# Editing a nanobody against ribosomal protein S6

The target is ribosomal protein S6 from Glaucocystis.

Target sequence: MSITTLKKLQNLNDYETVYILKPDLTASSIMEDIQKYQSLLLEKGADKFIIQNRGKCELVNPVNKFTYGVYVQMNYKAEGKIISLLEKALRLNENVLRFLTIKK

Starting nanobody, numbered sequentially along the chain: EVQLQASGGGLVQAGGSLRLSCAASRSISDVVYLGWYRQAPGKQRELVASIFKNGSTYYPDSVKGRFAISRDNAENTVYLQMNSLKPEDTAVYYCNTLSSDGDQFWGQGTQVTVSS

Predicted complex (target, then binder):
Amino acid sequence: MSITTLKKLQNLNDYETVYILKPDLTASSIMEDIQKYQSLLLEKGADKFIIQNRGKCELVNPVNKFTYGVYVQMNYKAEGKIISLLEKALRLNENVLRFLTIKK
Amino acid sequence: EVQLQASGGGLVQAGGSLRLSCAASRSISDVVYLGWYRQAPGKQRELVASIFKNGSTYYPDSVKGRFAISRDNAENTVYLQMNSLKPEDTAVYYCNTLSSDGDQFWGQGTQVTVSS
């Protein structure tokens, strides 16, 4: 049994979080938000990050009059219990229009 | 619940220095992010300095080399040292934190005015 297998038995799972930011943010504000959420997850033991800024995309369903948003996709390994902390931070950030986390 | 109180603003001549303070009502040892932002009249709020728990810092080019962010966990205070101040640095300055519990807090602003 490998150390990687033991980590999975200790509740490390593969997650994907997609969050959508307001379309009028500067590049530095977007990078700052990305680093904030990565740092929060790192503090709680997450690893194996792949973070993709997919750019400004039209929203299929507008959010609060916004018809565009900046899509950020974040893939990582984490304990399930820290997802609620991440989603609290996303919910409280006025720049975040929408988010969704799926377990892979 | 964290309250942030920003202070240290004022009037200073160009070329001068100021040190802004942001005092937290409780420990900041668990925050993952601390940042200073500013907003000039008629402009959008912009980031001028940030520091993460791992020690990483960021400064935009407009202030790089002149501003330095630091924190004092024992005093629960975040500082912004501003050197070589220019009239374009005139703005209201705000501090911001993100805790490891996912909470985000903003301080009240402090006015910085740089005269030529």
């Amino acid at each position: 049994m490998s150390i990687t297998t033991l980590k999975k038995l200790q509740n490390l799972n593969d997650y994907e979080t997609v969050y959508i930011l307001k379309p009028d943010l500067t590049a530095s504000s977007i990078m700052e938000d990305i680093q904030k959420y990565q740092s929060l997850l790192l503090e709680k033991g997450a690893d194996k990050f792949i973070i993709q800024n997919r750019g400004k995309c039209e929203l299929v369903n507008p959010v609060n009059k916004f018809t565009y948003g900046v899509y950020v996709q974040m893939n990582y390994k984490a304990e399930g219990k820290i997802i609620s902390l991440l989603e609290k931070a996303l919910r409280l950030n006025e720049n975040v229009l929408r988010f969704l986390t799926i377990k892979k | 619940e964290v309250q942030l109180q920003a202070s240290g603003g004022g009037l200073v001549q160009a070329g001068g220095s100021l040190r802004l303070s942001c005092a937290a009502s409780r420990s900041i040892s668990d925050v993952v992010y601390l940042g200073w932002y500013r907003q000039a009249p008629g402009k959008q709020r912009e980031l001028v300095a940030s520091i993460f728990k791992n020690g990483s810092t960021y400064y935009p080019d407009s202030v790089k080399g002149r501003f330095a962010i630091s924190r004092d966990n024992a005093e629960n205070t975040v500082y912004l040292q501003m050197n070589s101040l220019k009239p374009e640095d005139t703005a209201v300055y705000y501090c911001n934190t993100l805790s490891s519990d996912g909470d985000q807090f903003w301080g009240q602003g402090t006015q910085v005015t740089v005269s030529s």

Every structure and every verdict on binding here comes from computation, not measurement.

## Step 1: Tyr33Asn

What happens when a ring in CDR1 becomes a small amide? In the starting design, our first incumbent, the binder's Tyr33 hydrogen-bonds to target Glu32 and rests against Glu32 and Lys36.

Result: The variant ranks far lower and is dropped. The model cannot place it reliably on the target. Asparagine probably covers too little of the helix surface that the ring occupies.

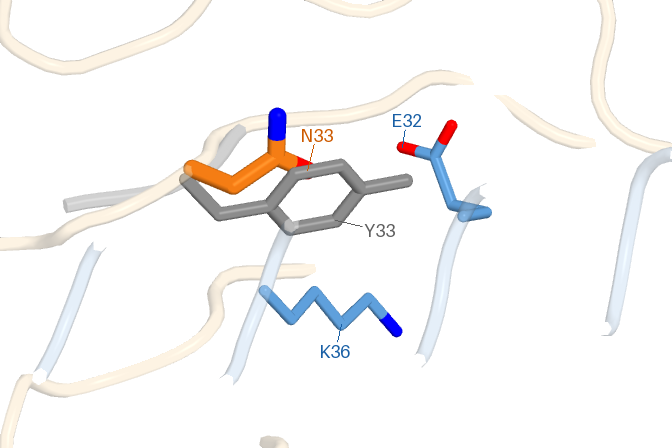
Tyr33Asn overlaid on the incumbent's pose, with the old side chain gray, the new one orange, and target Glu32 and Lys36 blue. Here and below, any dashes link polar atoms that lie close in one sampled model; the text follows the consensus of the predictions, so the two can differ.

## Step 2: Ser100Phe

How does an aromatic ring fare at position 100 of CDR3? The binder's serine sits against target Glu43.

Result: Predicted affinity falls sharply, and the edit is discarded. With no dependable pose to inspect, one guess is that this spot lacks room for a long or bulky side chain.

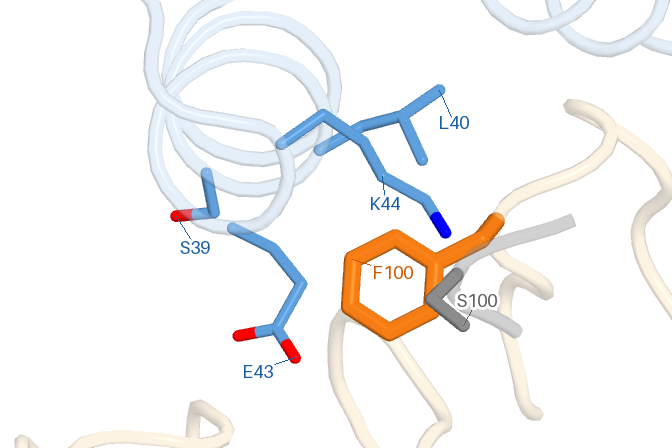
Ser100Phe overlaid on the incumbent's pose, near target Ser39, Leu40, Glu43 and Lys44.

## Step 3: Gly102Phe

What does phenylalanine do in place of a CDR3 glycine? The binder's Gly102 only grazes target Leu40, Leu85, Lys88, Ala89 and Leu92.

Result: The calculation strongly disfavors it, and the binding mode becomes uncertain. The mostly hydrophobic surroundings look inviting, but the loop may lie too close to accept a ring. Glycine stays.

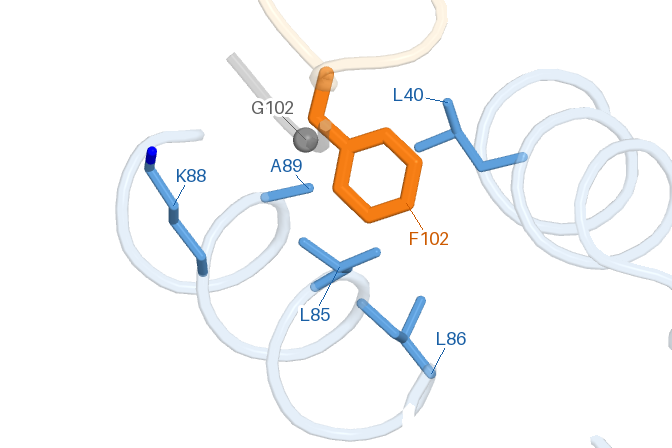
Gly102Phe with target Leu40, Leu85, Leu86, Lys88 and Ala89.

## Step 4: Lys53Glu

What follows from reversing a charge in CDR2? The binder's Lys53 lies against target Glu43 and forms a salt bridge with it.

Result: This is a much poorer predicted binder, with no trustworthy pose, so lysine remains. The edit likely turns an attractive pair into two repelling carboxylates.

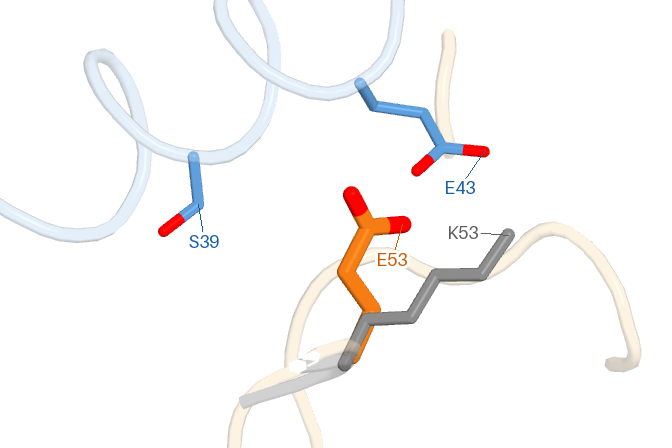
Lys53Glu overlaid on the incumbent's pose, beside target Ser39 and Glu43.

## Step 5: Gly102Asn

How does a modest polar side chain do at 102? It replaces the binder glycine that skims the target around Leu85, Lys88 and Ala89.

Result: The design ranks far lower, docks ambiguously and is set aside. Since both an amide and a ring fare badly, the trouble may be having a side chain at all.

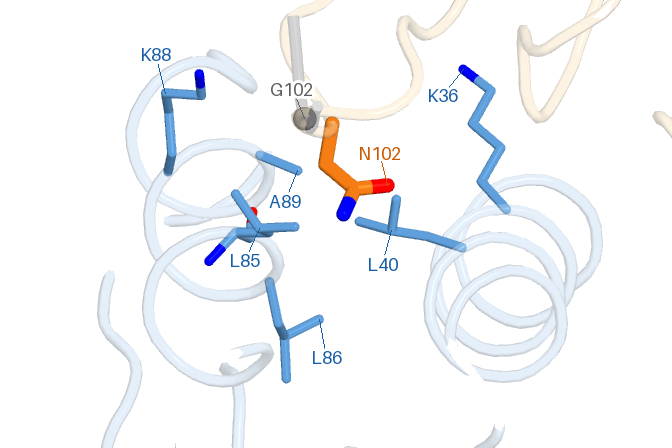
Gly102Asn overlaid on the incumbent's pose, among target Lys36, Leu40, Leu85, Leu86, Lys88 and Ala89.

## Step 6: Tyr33Trp

Can a different aromatic stand in for the binder's Tyr33? Tryptophan replaces the ring that touches target Glu32 and Lys36 and the hydroxyl that can bond to Glu32.

Result: It is inferior by the score, though less severely than asparagine, and is not kept. Its placement is uncertain. An aromatic surface may count for something, with tyrosine's shape fitting best.

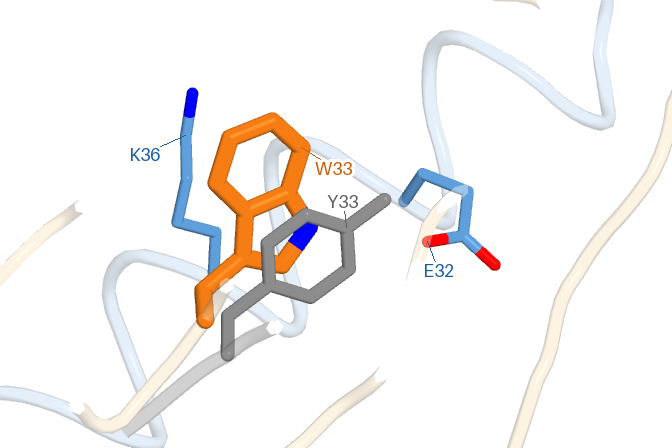
Tyr33Trp with target Glu32 and Lys36.

## Step 7: Ser99Trp

What does a large ring do at position 99 of CDR3? The binder's Ser99 has only a glancing contact with target Leu40.

Result: Predicted affinity rises, and this design becomes the incumbent. Trp99 also just brushes Leu40, so its contacts do not explain the gain. It might steady the loop's conformation.

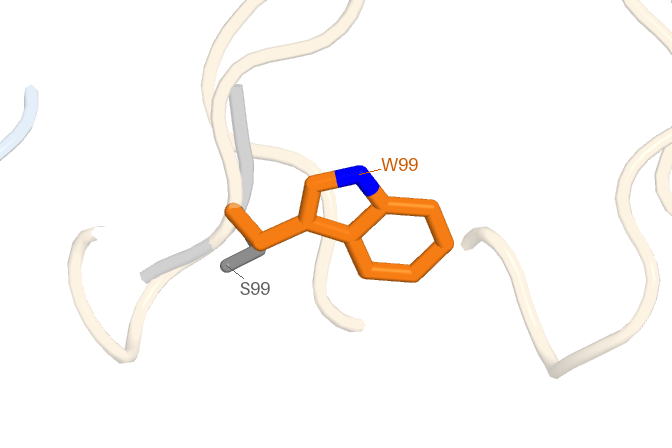
Ser99Trp, with no target residue close enough to be drawn.

## Step 8: Tyr33Asn

How does asparagine at 33 behave with Trp99 present? The binder's tyrosine still hydrogen-bonds to target Glu32 and leans on Glu32 and Lys36.

Result: The variant is heavily disfavored by the calculation and dropped. Asn33 keeps a hydrogen bond to Glu32 and touches Lys36, but no longer nestles against Glu32. The binder's Phe52 also loses its Glu32 contact, and its Asp101 loses a backbone hydrogen bond to target Lys88. A hydrogen bond alone seems insufficient here; the ring may help seat the wider interface.

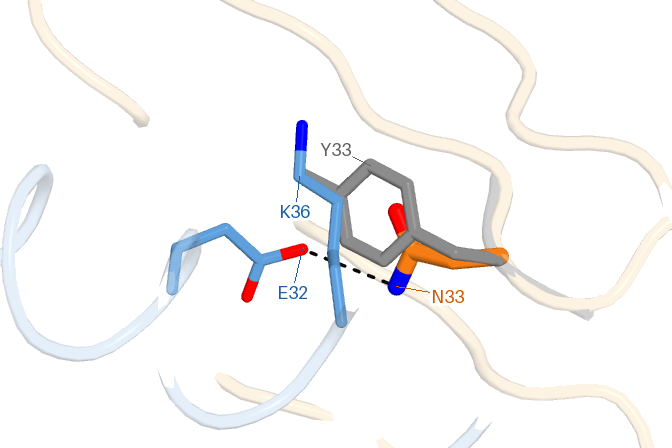
Tyr33Asn in the Trp99 design, with target Glu32 and Lys36.

## Step 9: Gly102Val

What about a compact hydrophobic residue at 102? In the current incumbent, the binder's Gly102 makes a main-chain hydrogen bond with the backbone of target Ala89.

Result: Predicted affinity drops steeply, no clear pose emerges, and glycine stays. A bond between backbones requires a close approach, which valine's branched side chain could obstruct.

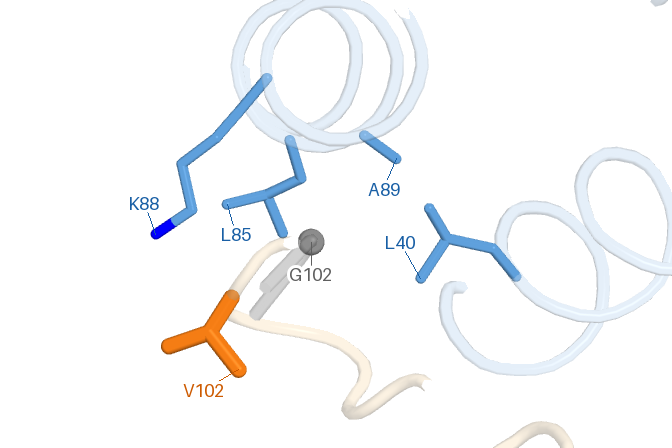
Gly102Val overlaid on the incumbent's pose, near target Leu40, Leu85, Lys88 and Ala89.

## Step 10: Gly102Ile

Does isoleucine behave differently? It offers more hydrocarbon in place of the binder glycine bonded to target Ala89.

Result: It too ranks far lower, without a settled position on the target, and is rejected. Matching the nearby leucines in chemistry apparently cannot make up for crowding.

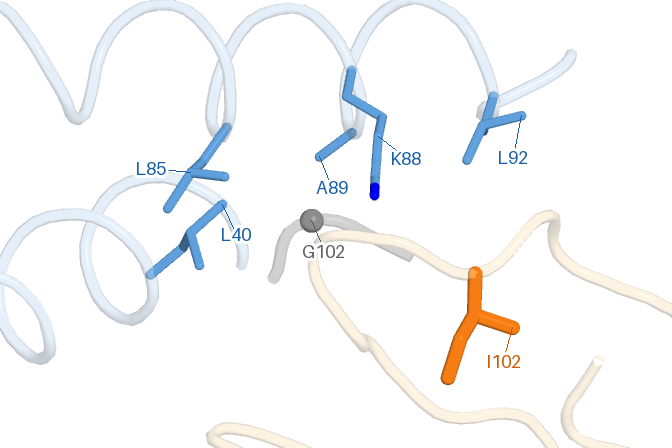
Gly102Ile overlaid on the incumbent's pose, near target Leu40, Leu85, Lys88, Ala89 and Leu92.

## Step 11: Gly102Asp

What does a negative charge do here? The binder's Gly102 pairs with the backbone of target Ala89, next to the positive Lys88.

Result: The variant is far inferior by the score, its pose is unreliable, and it is dropped. Aromatic, polar, aliphatic and acidic replacements all fare badly, suggesting a need for glycine's tiny size or backbone freedom.

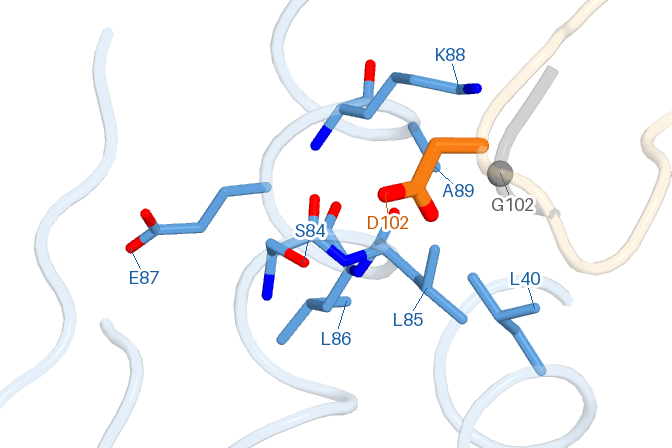
Gly102Asp overlaid on the incumbent's pose, with target Leu40 and the stretch from Ser84 to Ala89.

## Step 12: Leu98Gln

How does a polar side chain compare with leucine at 98 in CDR3? The binder's Leu98 rests on target Lys36.

Result: Glutamine gives a much poorer predicted binder that the model cannot dock with any certainty, so leucine remains. Lysine has a long hydrocarbon stem, which plausibly suits a nonpolar partner better than an amide.

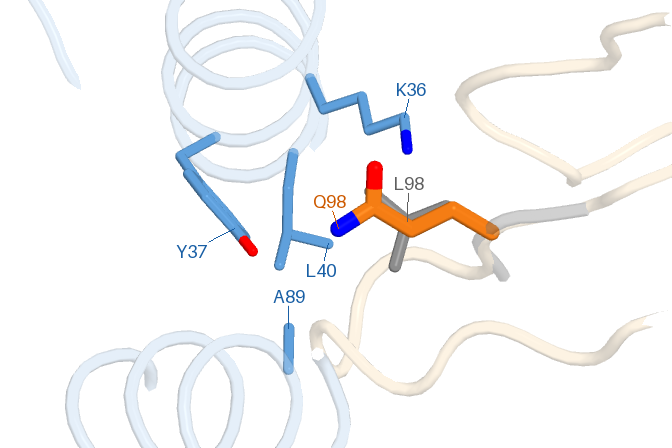
Leu98Gln overlaid on the incumbent's pose, near target Lys36, Tyr37, Leu40 and Ala89.

## Step 13: Gln104Ser

What comes of shortening residue 104 in CDR3? The binder's glutamine lightly touches target Ala89, Leu92 and Asn93.

Result: The design ranks higher and takes over as incumbent, carrying Trp99 and Ser104. The serine sits against Leu92. A shorter side chain may let the loop settle more comfortably beside this helix.

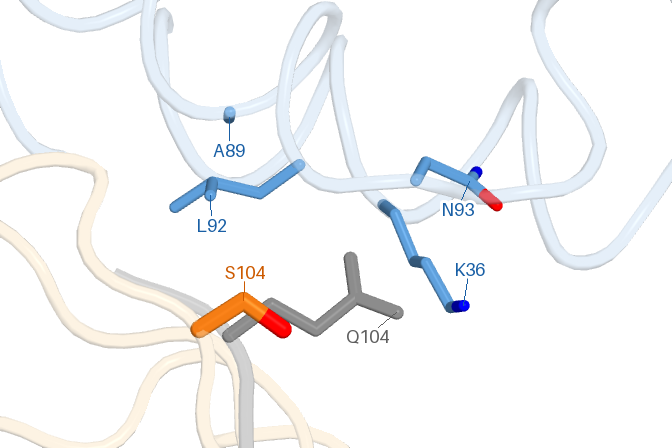
Gln104Ser with target Lys36, Ala89, Leu92 and Asn93.

## Step 14: Tyr58Asp

What happens when a CDR2 tyrosine becomes a short acid? The binder's Tyr58 hydrogen-bonds to target Ser28 and lies against Ser28 and Glu32.

Result: Predicted affinity falls a long way, the pose is left in doubt, and the edit is discarded. Aspartate probably lacks the ring's reach, and it would bring negative charge toward Glu32.

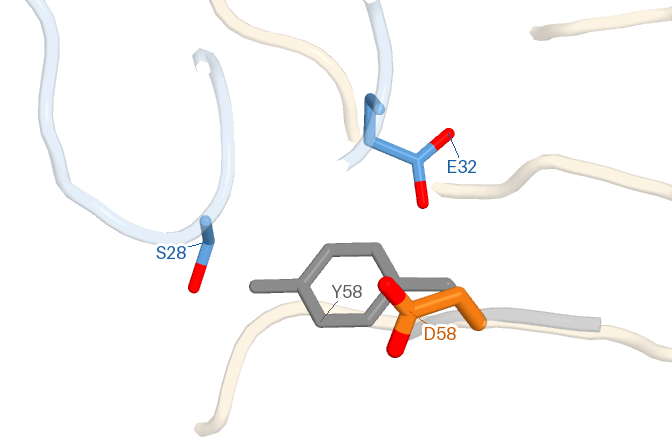
Tyr58Asp overlaid on the incumbent's pose, beside target Ser28 and Glu32.

## Step 15: Ser100Lys

How does a positive charge fare at 100? The binder's serine now only skirts target Leu40, Glu43, Lys44 and Leu85.

Result: The calculation strongly disfavors lysine and finds no convincing arrangement, so serine stays. Repulsion from Lys44 could contribute, but limited space would account for both this outcome and phenylalanine's.

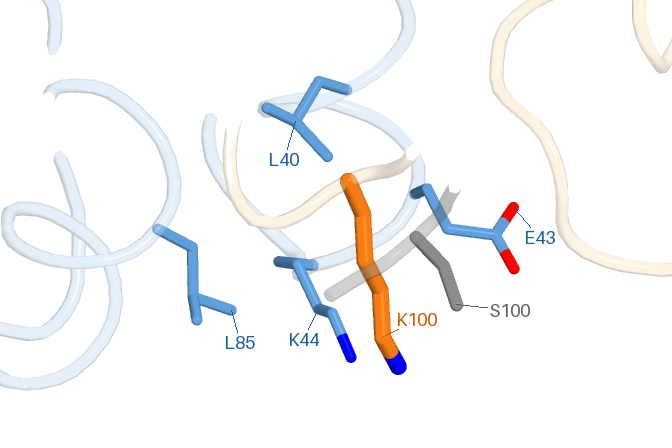
Ser100Lys overlaid on the incumbent's pose, near target Leu40, Glu43, Lys44 and Leu85.

## Step 16: Leu34Ala

What does trimming residue 34 in CDR1 do? The binder's Leu34 makes no consistent contact with the target.

Result: This is a better predicted binder and the new incumbent. Ala34 has no steady contact either. Elsewhere, the binder's Asp103 gains close contact with target Lys88, while its Ser104 loses contact with target Leu92. The effect is presumably indirect, perhaps a repacking within the nanobody that shifts CDR3.

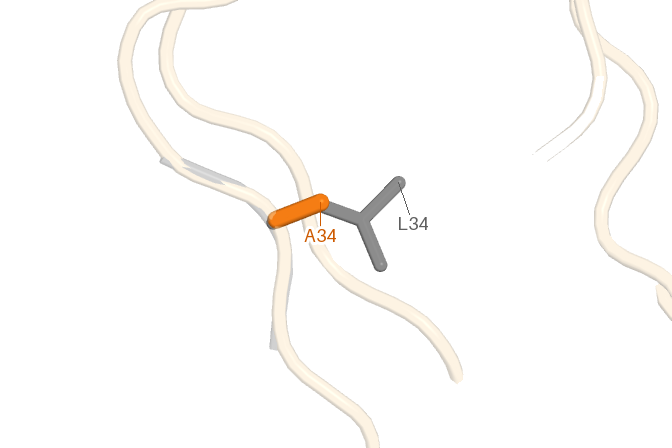
Leu34Ala, with no target residue near enough to be shown.

## Step 17: Val32Tyr

How does a larger side chain do at position 32 of CDR1? The binder's Val32 fits against target Ser39 and Leu40.

Result: The variant ranks far lower, with no reliable placement, and valine is retained. Tyrosine is probably too big for a spot so close to the helix.

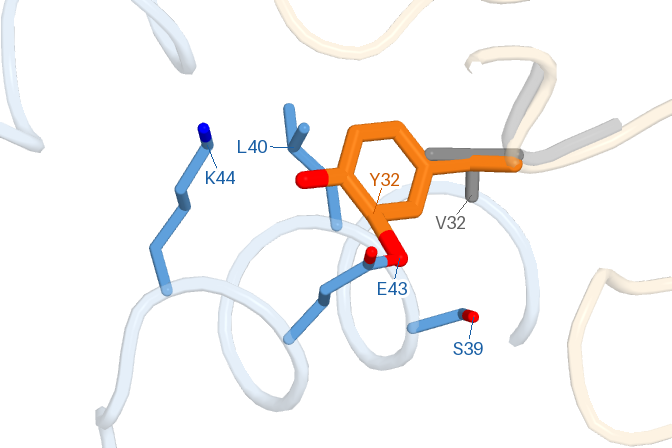
Val32Tyr with target Ser39, Leu40, Glu43 and Lys44.

## Step 18: Phe52Tyr

What does adding a hydroxyl to a CDR2 ring do? The binder's Phe52 spans target Glu32, Gln35, Lys36 and Ser39.

Result: Predicted affinity is about the same, and the incumbent keeps phenylalanine. Tyr52 hydrogen-bonds to Glu32, including its backbone, and still rests on Gln35, Lys36 and Ser39. The new bonds may merely offset the cost of taking polar groups out of water.

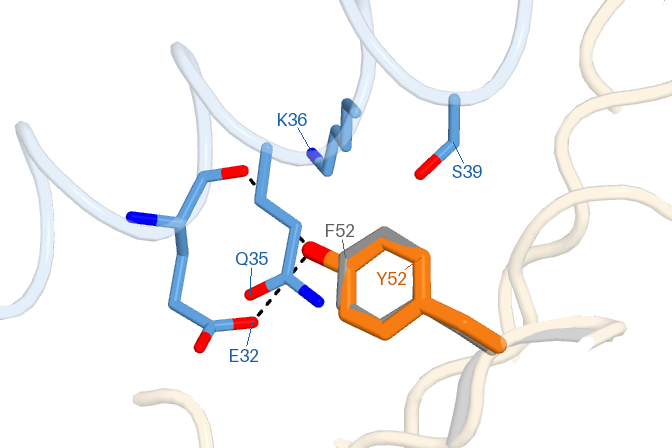
Phe52Tyr with target Glu32, Gln35, Lys36 and Ser39.

## The final design

The best design carries Leu34Ala, Ser99Trp and Gln104Ser. It ranks far higher than the start, and its interface is predicted with confidence.

Final sequence: EVQLQASGGGLVQAGGSLRLSCAASRSISDVVYAGWYRQAPGKQRELVASIFKNGSTYYPDSVKGRFAISRDNAENTVYLQMNSLKPEDTAVYYCNTLWSDGDSFWGQGTQVTVSS

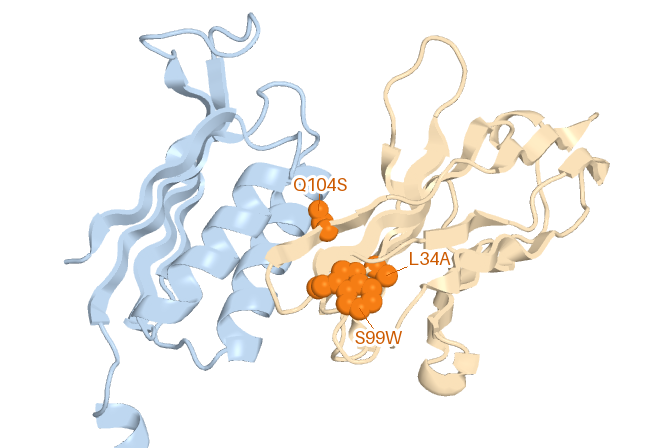
The final complex, with the target pale blue, the binder pale orange and the side chains that differ from the start as orange spheres.

## What this target wants

Along the target's helical face from Ser28 to Glu43, the predictions favor tyrosines at binder positions 33 and 58, phenylalanine or tyrosine at 52, a compact valine at 32 and a nonpolar leucine at 98. Binder Lys53 supplies the positive partner for target Glu43.

Around target Lys88 and Ala89, they favor glycine at binder position 102, whose backbone bonds to Ala89. Its neighbors Asp101 and Asp103 engage Lys88 through a backbone hydrogen bond and a salt bridge. These aspartates go untested, as do binder Leu47 and Ser50 at target Glu32, binder Gln44 at target Asp24, and binder Arg45 at target Glu94.

The calculations argue against side chains at 102, bulk at 32 or 100, acids at 53 or 58, and small polar replacements for Tyr33 or glutamine for Leu98. The predicted gains come from positions with little or no initial target contact: tryptophan at 99, serine at 104 and alanine at 34.